Biochemist: The target is a flavodoxin domain-containing protein from Methanomassiliicoccales, possibly just one domain of it: MSTLVAYGTRWGSTKDVAMELASLIRKKGISTDMVDLGKNDTIDLEPYDMVVIGSGIAYGSWSKGAVRFLERNAKTLSDKRLAMFACCGDLLFDPSKTEEYENRYLREVAKKFELEPFSLGLFGGVIDFERYSFLVKGILSMRNAGKKDMKERGIDPDRPYDFRDWDMIRAWGESLLEDD

The starting minibinder is: SLFSFDFDDSESEEETAARIAKKQAELIKFLKAGINGKEPTPEEFRQALLLLVFLMEQHEAVVDEIAEEQ

Structural biologist: All the structures and binding outcomes here are predictions from modeled complexes, not measurements.

Biochemist: The first trial is M56L. In the binder's second helix, M56 rests against target Y132 and L135, and its backbone hydrogen-bonds to Y132. What happens to binding?

Structural biologist: Essentially no predicted effect, so the starting design remains the current lead. Leucine loses L135 but keeps both interactions with Y132, which apparently suits either hydrophobic side chain.

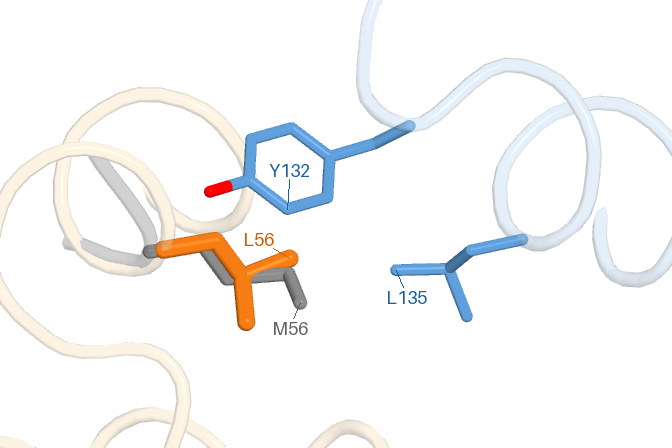
M56L beside target Y132 and L135, with the old side chain gray, the new one orange and target residues blue. Dashes in these pictures mark polar contacts in a single prediction; the text goes by what most predictions agree on, which may be fewer bonds.

Biochemist: Binder loop residue F7 lies against target Y59 and G60, with a backbone hydrogen bond to R104. In the second helix, H59 hydrogen-bonds to target Y59. Does F7H+H59M improve binding?

Structural biologist: No, predicted binding is far worse, and no reliable complex emerges. Losing either the phenyl ring or the hydrogen bond could be responsible; this pair cannot separate them.

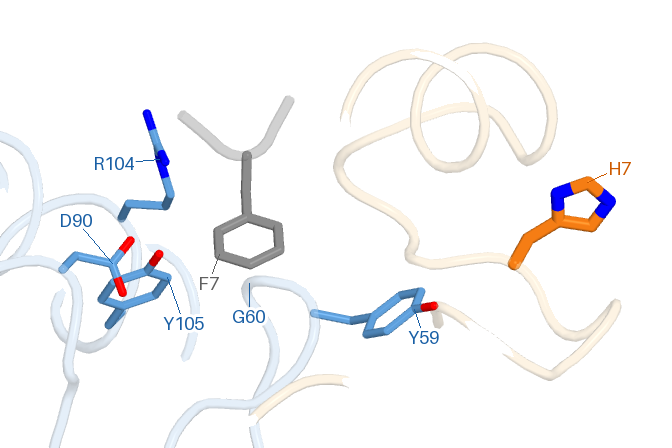
F7H laid onto the earlier pose, near target Y59, G60 and R104.

Biochemist: Late in the binder's second helix, E65 contacts target S63 and K64, hydrogen-bonding to the K64 backbone. Does E65W weaken or strengthen the grip?

Structural biologist: It weakens the predicted grip greatly, leaving the binder's placement uncertain. A bulky indole probably suits this polar spot poorly, and it cannot accept hydrogen bonds as the carboxylate does.

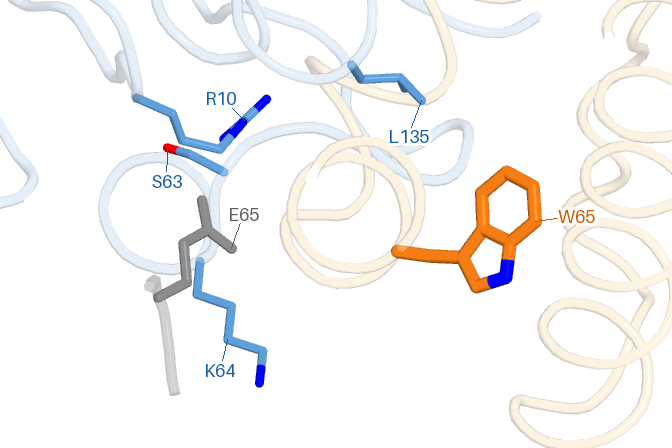
E65W laid onto the earlier pose, near target S63 and K64.

Biochemist: What about F7H alone, changing the ring that sits on target Y59 and G60?

Structural biologist: Predicted binding drops sharply, again without a trustworthy pose. F7H could therefore account for the earlier pair's result. The smaller, more polar histidine probably cannot replace phenylalanine's hydrophobic packing.

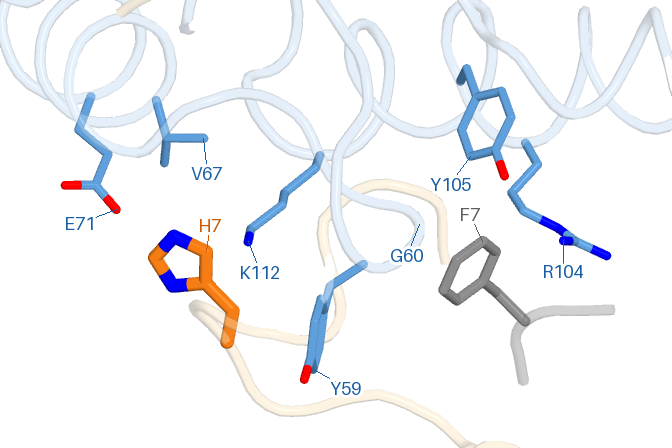
F7H laid onto the earlier pose, with target residues including Y59, G60 and R104.

Biochemist: Binder loop residue D9 sits near the like charge of target E108, while I20 in the first helix leans on target Y59. Does D9Q+I20W help?

Structural biologist: No, it makes predicted binding worse. Q9 removes the charge repulsion and just grazes target R104, and W20 still meets Y59. Those contacts don't explain the decline, and neither substitution is isolated.

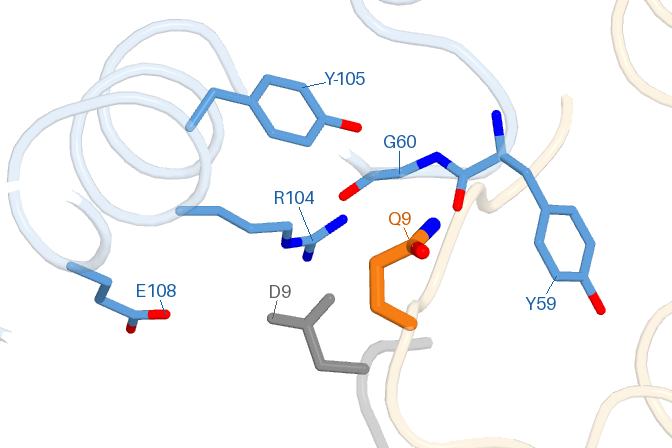
D9Q with target residues including R104 and E108.

Biochemist: D9K+L51I reverses that charge near target E108 and alters L51, which touches target F93 from the second helix. Is the grip weaker or stronger?

Structural biologist: Much weaker in the prediction, with no dependable binding arrangement. Lysine might be repelled by nearby target R104, or isoleucine's branching might disturb the helix, but either is conjecture.

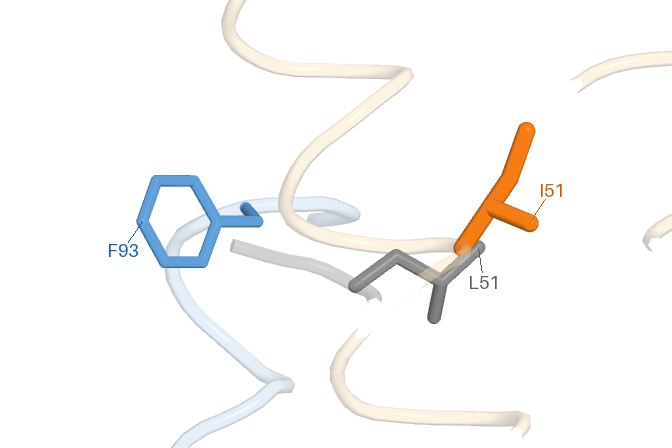
L51I beside target F93.

Biochemist: Next is P40T+V62A. Binder P40 lies in a loop against target R143, and V62 in the second helix contacts target Y59. The effect on binding?

Structural biologist: A predicted improvement, and this becomes the current lead. T40 only brushes R143, and A62 has no consistent partner. Binder E57 gains target I127, but binder E39 loses its salt bridge to R143. The contacts offer little explanation. Alanine's preference for helices or a more relaxed loop might help, though neither substitution can claim the credit.

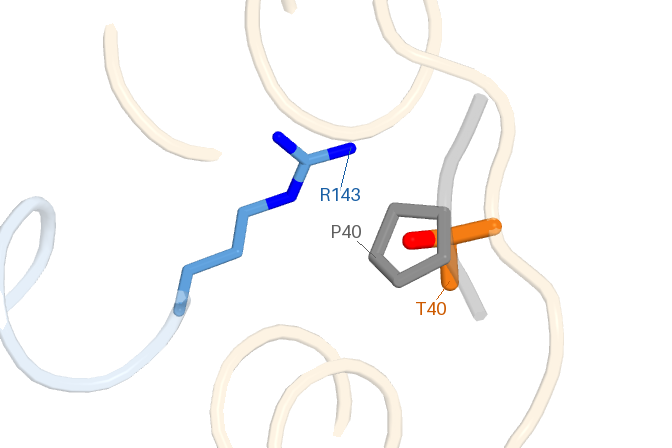
P40T beside target R143.

Biochemist: In this lead's second helix, Q58 lies against target A58 and Y59 and hydrogen-bonds to the Y59 backbone. Does Q58N improve binding?

Structural biologist: No, binding is predicted to be worse. Asparagine retains the hydrogen bond and the A58 contact but no longer nestles against Y59. Glutamine's extra methylene seems to provide useful reach.

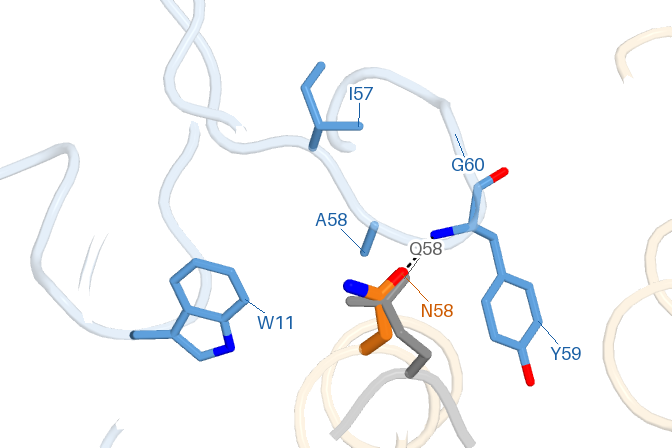
Q58N with target residues including A58 and Y59.

Biochemist: E13, in the binder's first helix, makes only glancing contact with target Y59. Does E13L loosen or tighten the grip?

Structural biologist: It tightens the predicted grip greatly and becomes the current lead. Leucine settles against Y59, probably covering the ring better than a charged side chain can. The surroundings shift too: binder A61 takes up contact with Y59 while T16 and I20 let go. Binder F7 reaches target D90, and the backbone of binder G34 hydrogen-bonds to target R143.

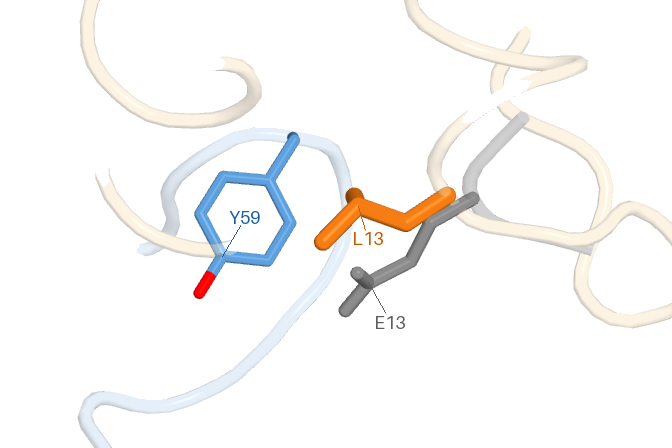
E13L beside target Y59.

Biochemist: Binder loop residue N36 scarcely reaches target N144. What does N36D do?

Structural biologist: Predicted binding is about the same, so the lead stays. Aspartate has no lasting target contact, and the G34 hydrogen bond disappears. Position 36 is probably too peripheral for its charge to matter much.

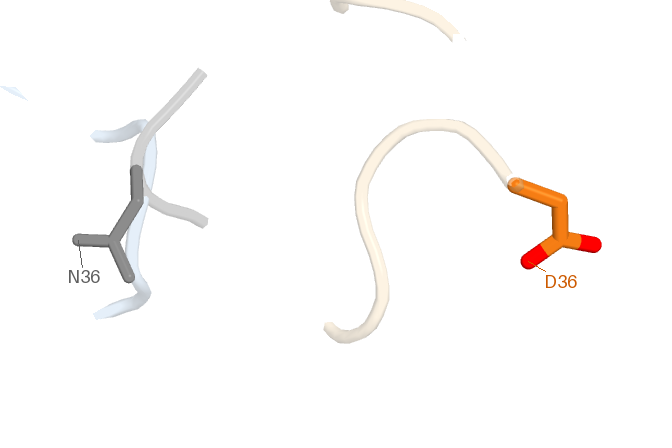
N36D, with the old binder laid onto the new pose and no target residue close enough to draw.

Biochemist: S4, in the binder's opening loop, rests on target F93. Is S4N an improvement?

Structural biologist: No, the prediction is worse. Asparagine still touches F93. The G34 hydrogen bond goes, but that also happens with the harmless N36D, so the contacts leave the cause unclear.

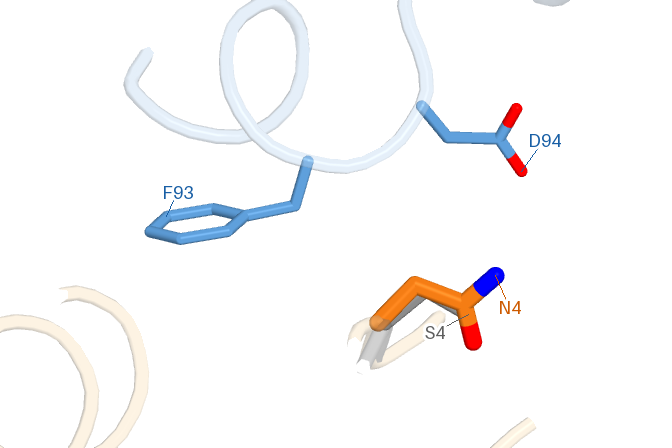
S4N beside target F93 and D94.

Biochemist: In the current lead, A62 of the second helix now touches target Y59. Does A62E weaken or strengthen the hold?

Structural biologist: It weakens the predicted hold severely, even though glutamate keeps Y59 and adds a salt bridge to target K64. Binder T16 and I20 return to Y59, and F7 loses target D90. A long, charged side chain may disrupt the packing around Y59 by more than the salt bridge repays.

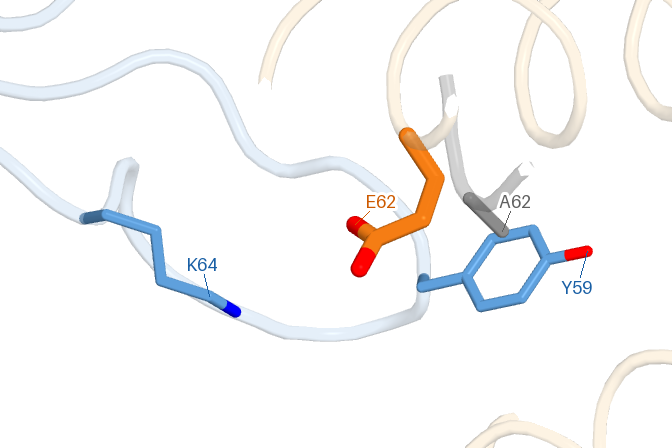
A62E near target Y59 and K64, with the old binder laid onto the new pose.

Biochemist: Binder F7 now contacts target Y59, G60 and D90, with its backbone bonded to R104. In the second helix, F54 fits against target G89, F93 and I127. What follows from F7Y+F54I?

Structural biologist: A large predicted loss. Y7 keeps Y59 and G60 but loses D90 and the R104 hydrogen bond, while I54 loses G89. The added hydroxyl may not fit, and isoleucine may underfill the space left by a ring. Either or both could matter.

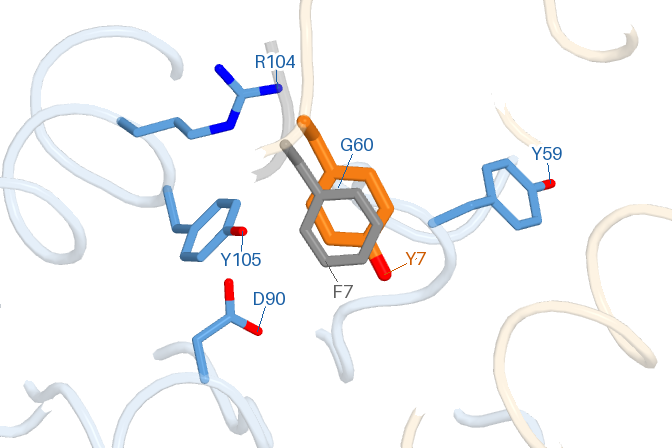
F7Y with target residues including Y59, G60, D90 and R104.

Biochemist: Midway along the binder's second helix, V53 sits among target I127, F129 and Y132. Does V53S improve binding?

Structural biologist: No, predicted binding is far worse. Serine retains only F129, and neighboring binder F54 loses I127. A small polar group probably leaves this hydrophobic patch poorly filled.

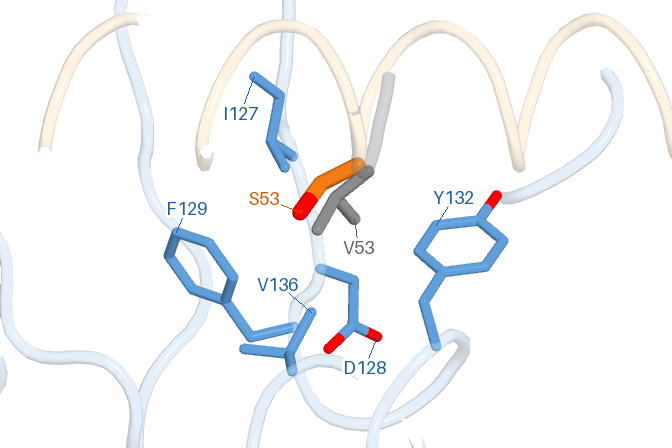
V53S with target residues including I127, F129 and Y132.

Biochemist: L51S changes the second-helix leucine lying on target F93. Weaker or stronger?

Structural biologist: Weaker, by prediction. Serine still reaches F93, but binder L50 slips off that ring and picks up target L92 and I127. Leucine's size and shape probably help hold this cluster together.

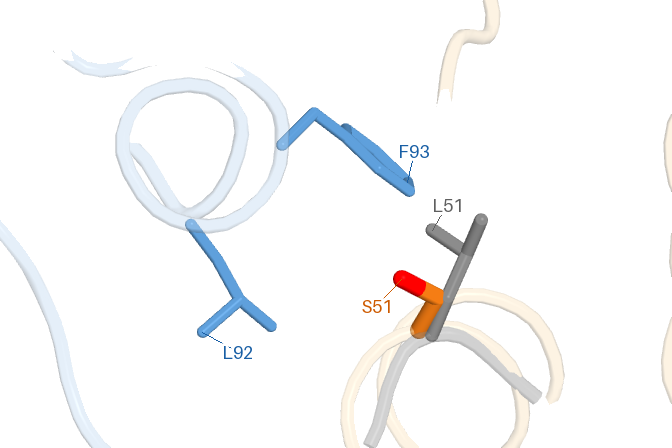
L51S beside target L92 and F93.

Biochemist: Early in the binder's second helix, F45 contacts target I139 and R143. What is the effect of F45W?

Structural biologist: Little predicted change, so the lead stands. Tryptophan keeps those partners and adds target L140 and M150. There seems to be room for the larger ring, but the extra contact brings no clear benefit.

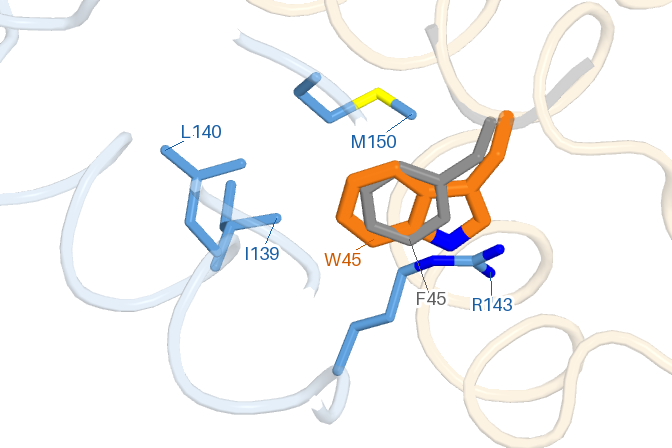
F45W among target I139, L140, R143 and M150.

Biochemist: L13E+N36D changes the first-helix leucine on target Y59 and the loop asparagine at the edge of target N144. Does it improve binding?

Structural biologist: No, predicted binding is much worse. E13 still touches Y59, and D36 has no stable partner. Binder A61 loses Y59, F7 loses target D90, and D64 loses its salt bridge to target R10. Since N36D alone is neutral, the likely cause is putting a charge back in place of leucine.

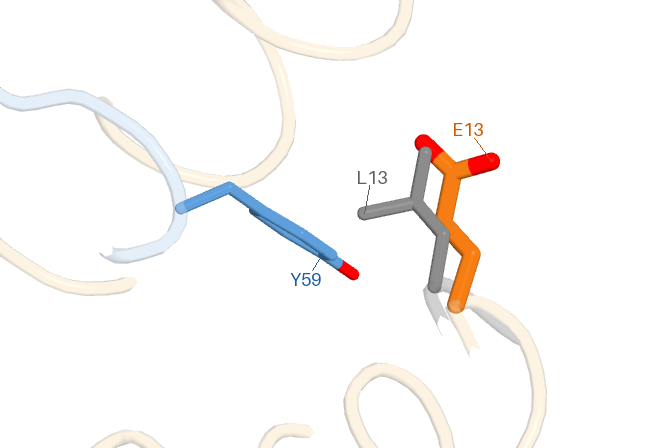
L13E beside target Y59.

Biochemist: Which design is best overall?

Structural biologist: The one carrying E13L+P40T+V62A, which has a confidently modeled interface and is predicted to bind far better than the start: SLFSFDFDDSESLEETAARIAKKQAELIKFLKAGINGKETTPEEFRQALLLLVFLMEQHEAAVDEIAEEQ

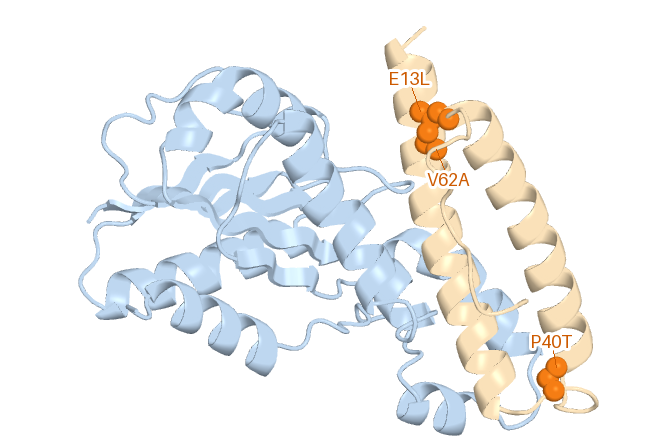
The final complex, with the target pale blue, the binder pale orange and side chains that differ from the start as orange spheres.

Biochemist: So what does this target want from a binder?

Structural biologist: The predictions favor hydrophobic cover around target Y59: phenylalanine at binder position 7, leucine at 13 and a small, uncharged residue such as alanine at 62. Glutamine at 58 adds a hydrogen bond while reaching far enough to pack.

They also favor nonpolar side chains along the binder's second helix, notably V53 against target I127, F129 and Y132, and L51 against F93. Binder L50 and F54 share that surface, though neither is varied alone. Position 45 accepts phenylalanine or tryptophan, and 56 methionine or leucine. Around the edges, the models favor keeping binder S4, and E65 beside target K64.

They argue against histidine at 7, glutamate at 13 or 62, serine at 51 or 53, and tryptophan at 65. An added salt bridge or a larger contact area does not by itself improve predicted binding here.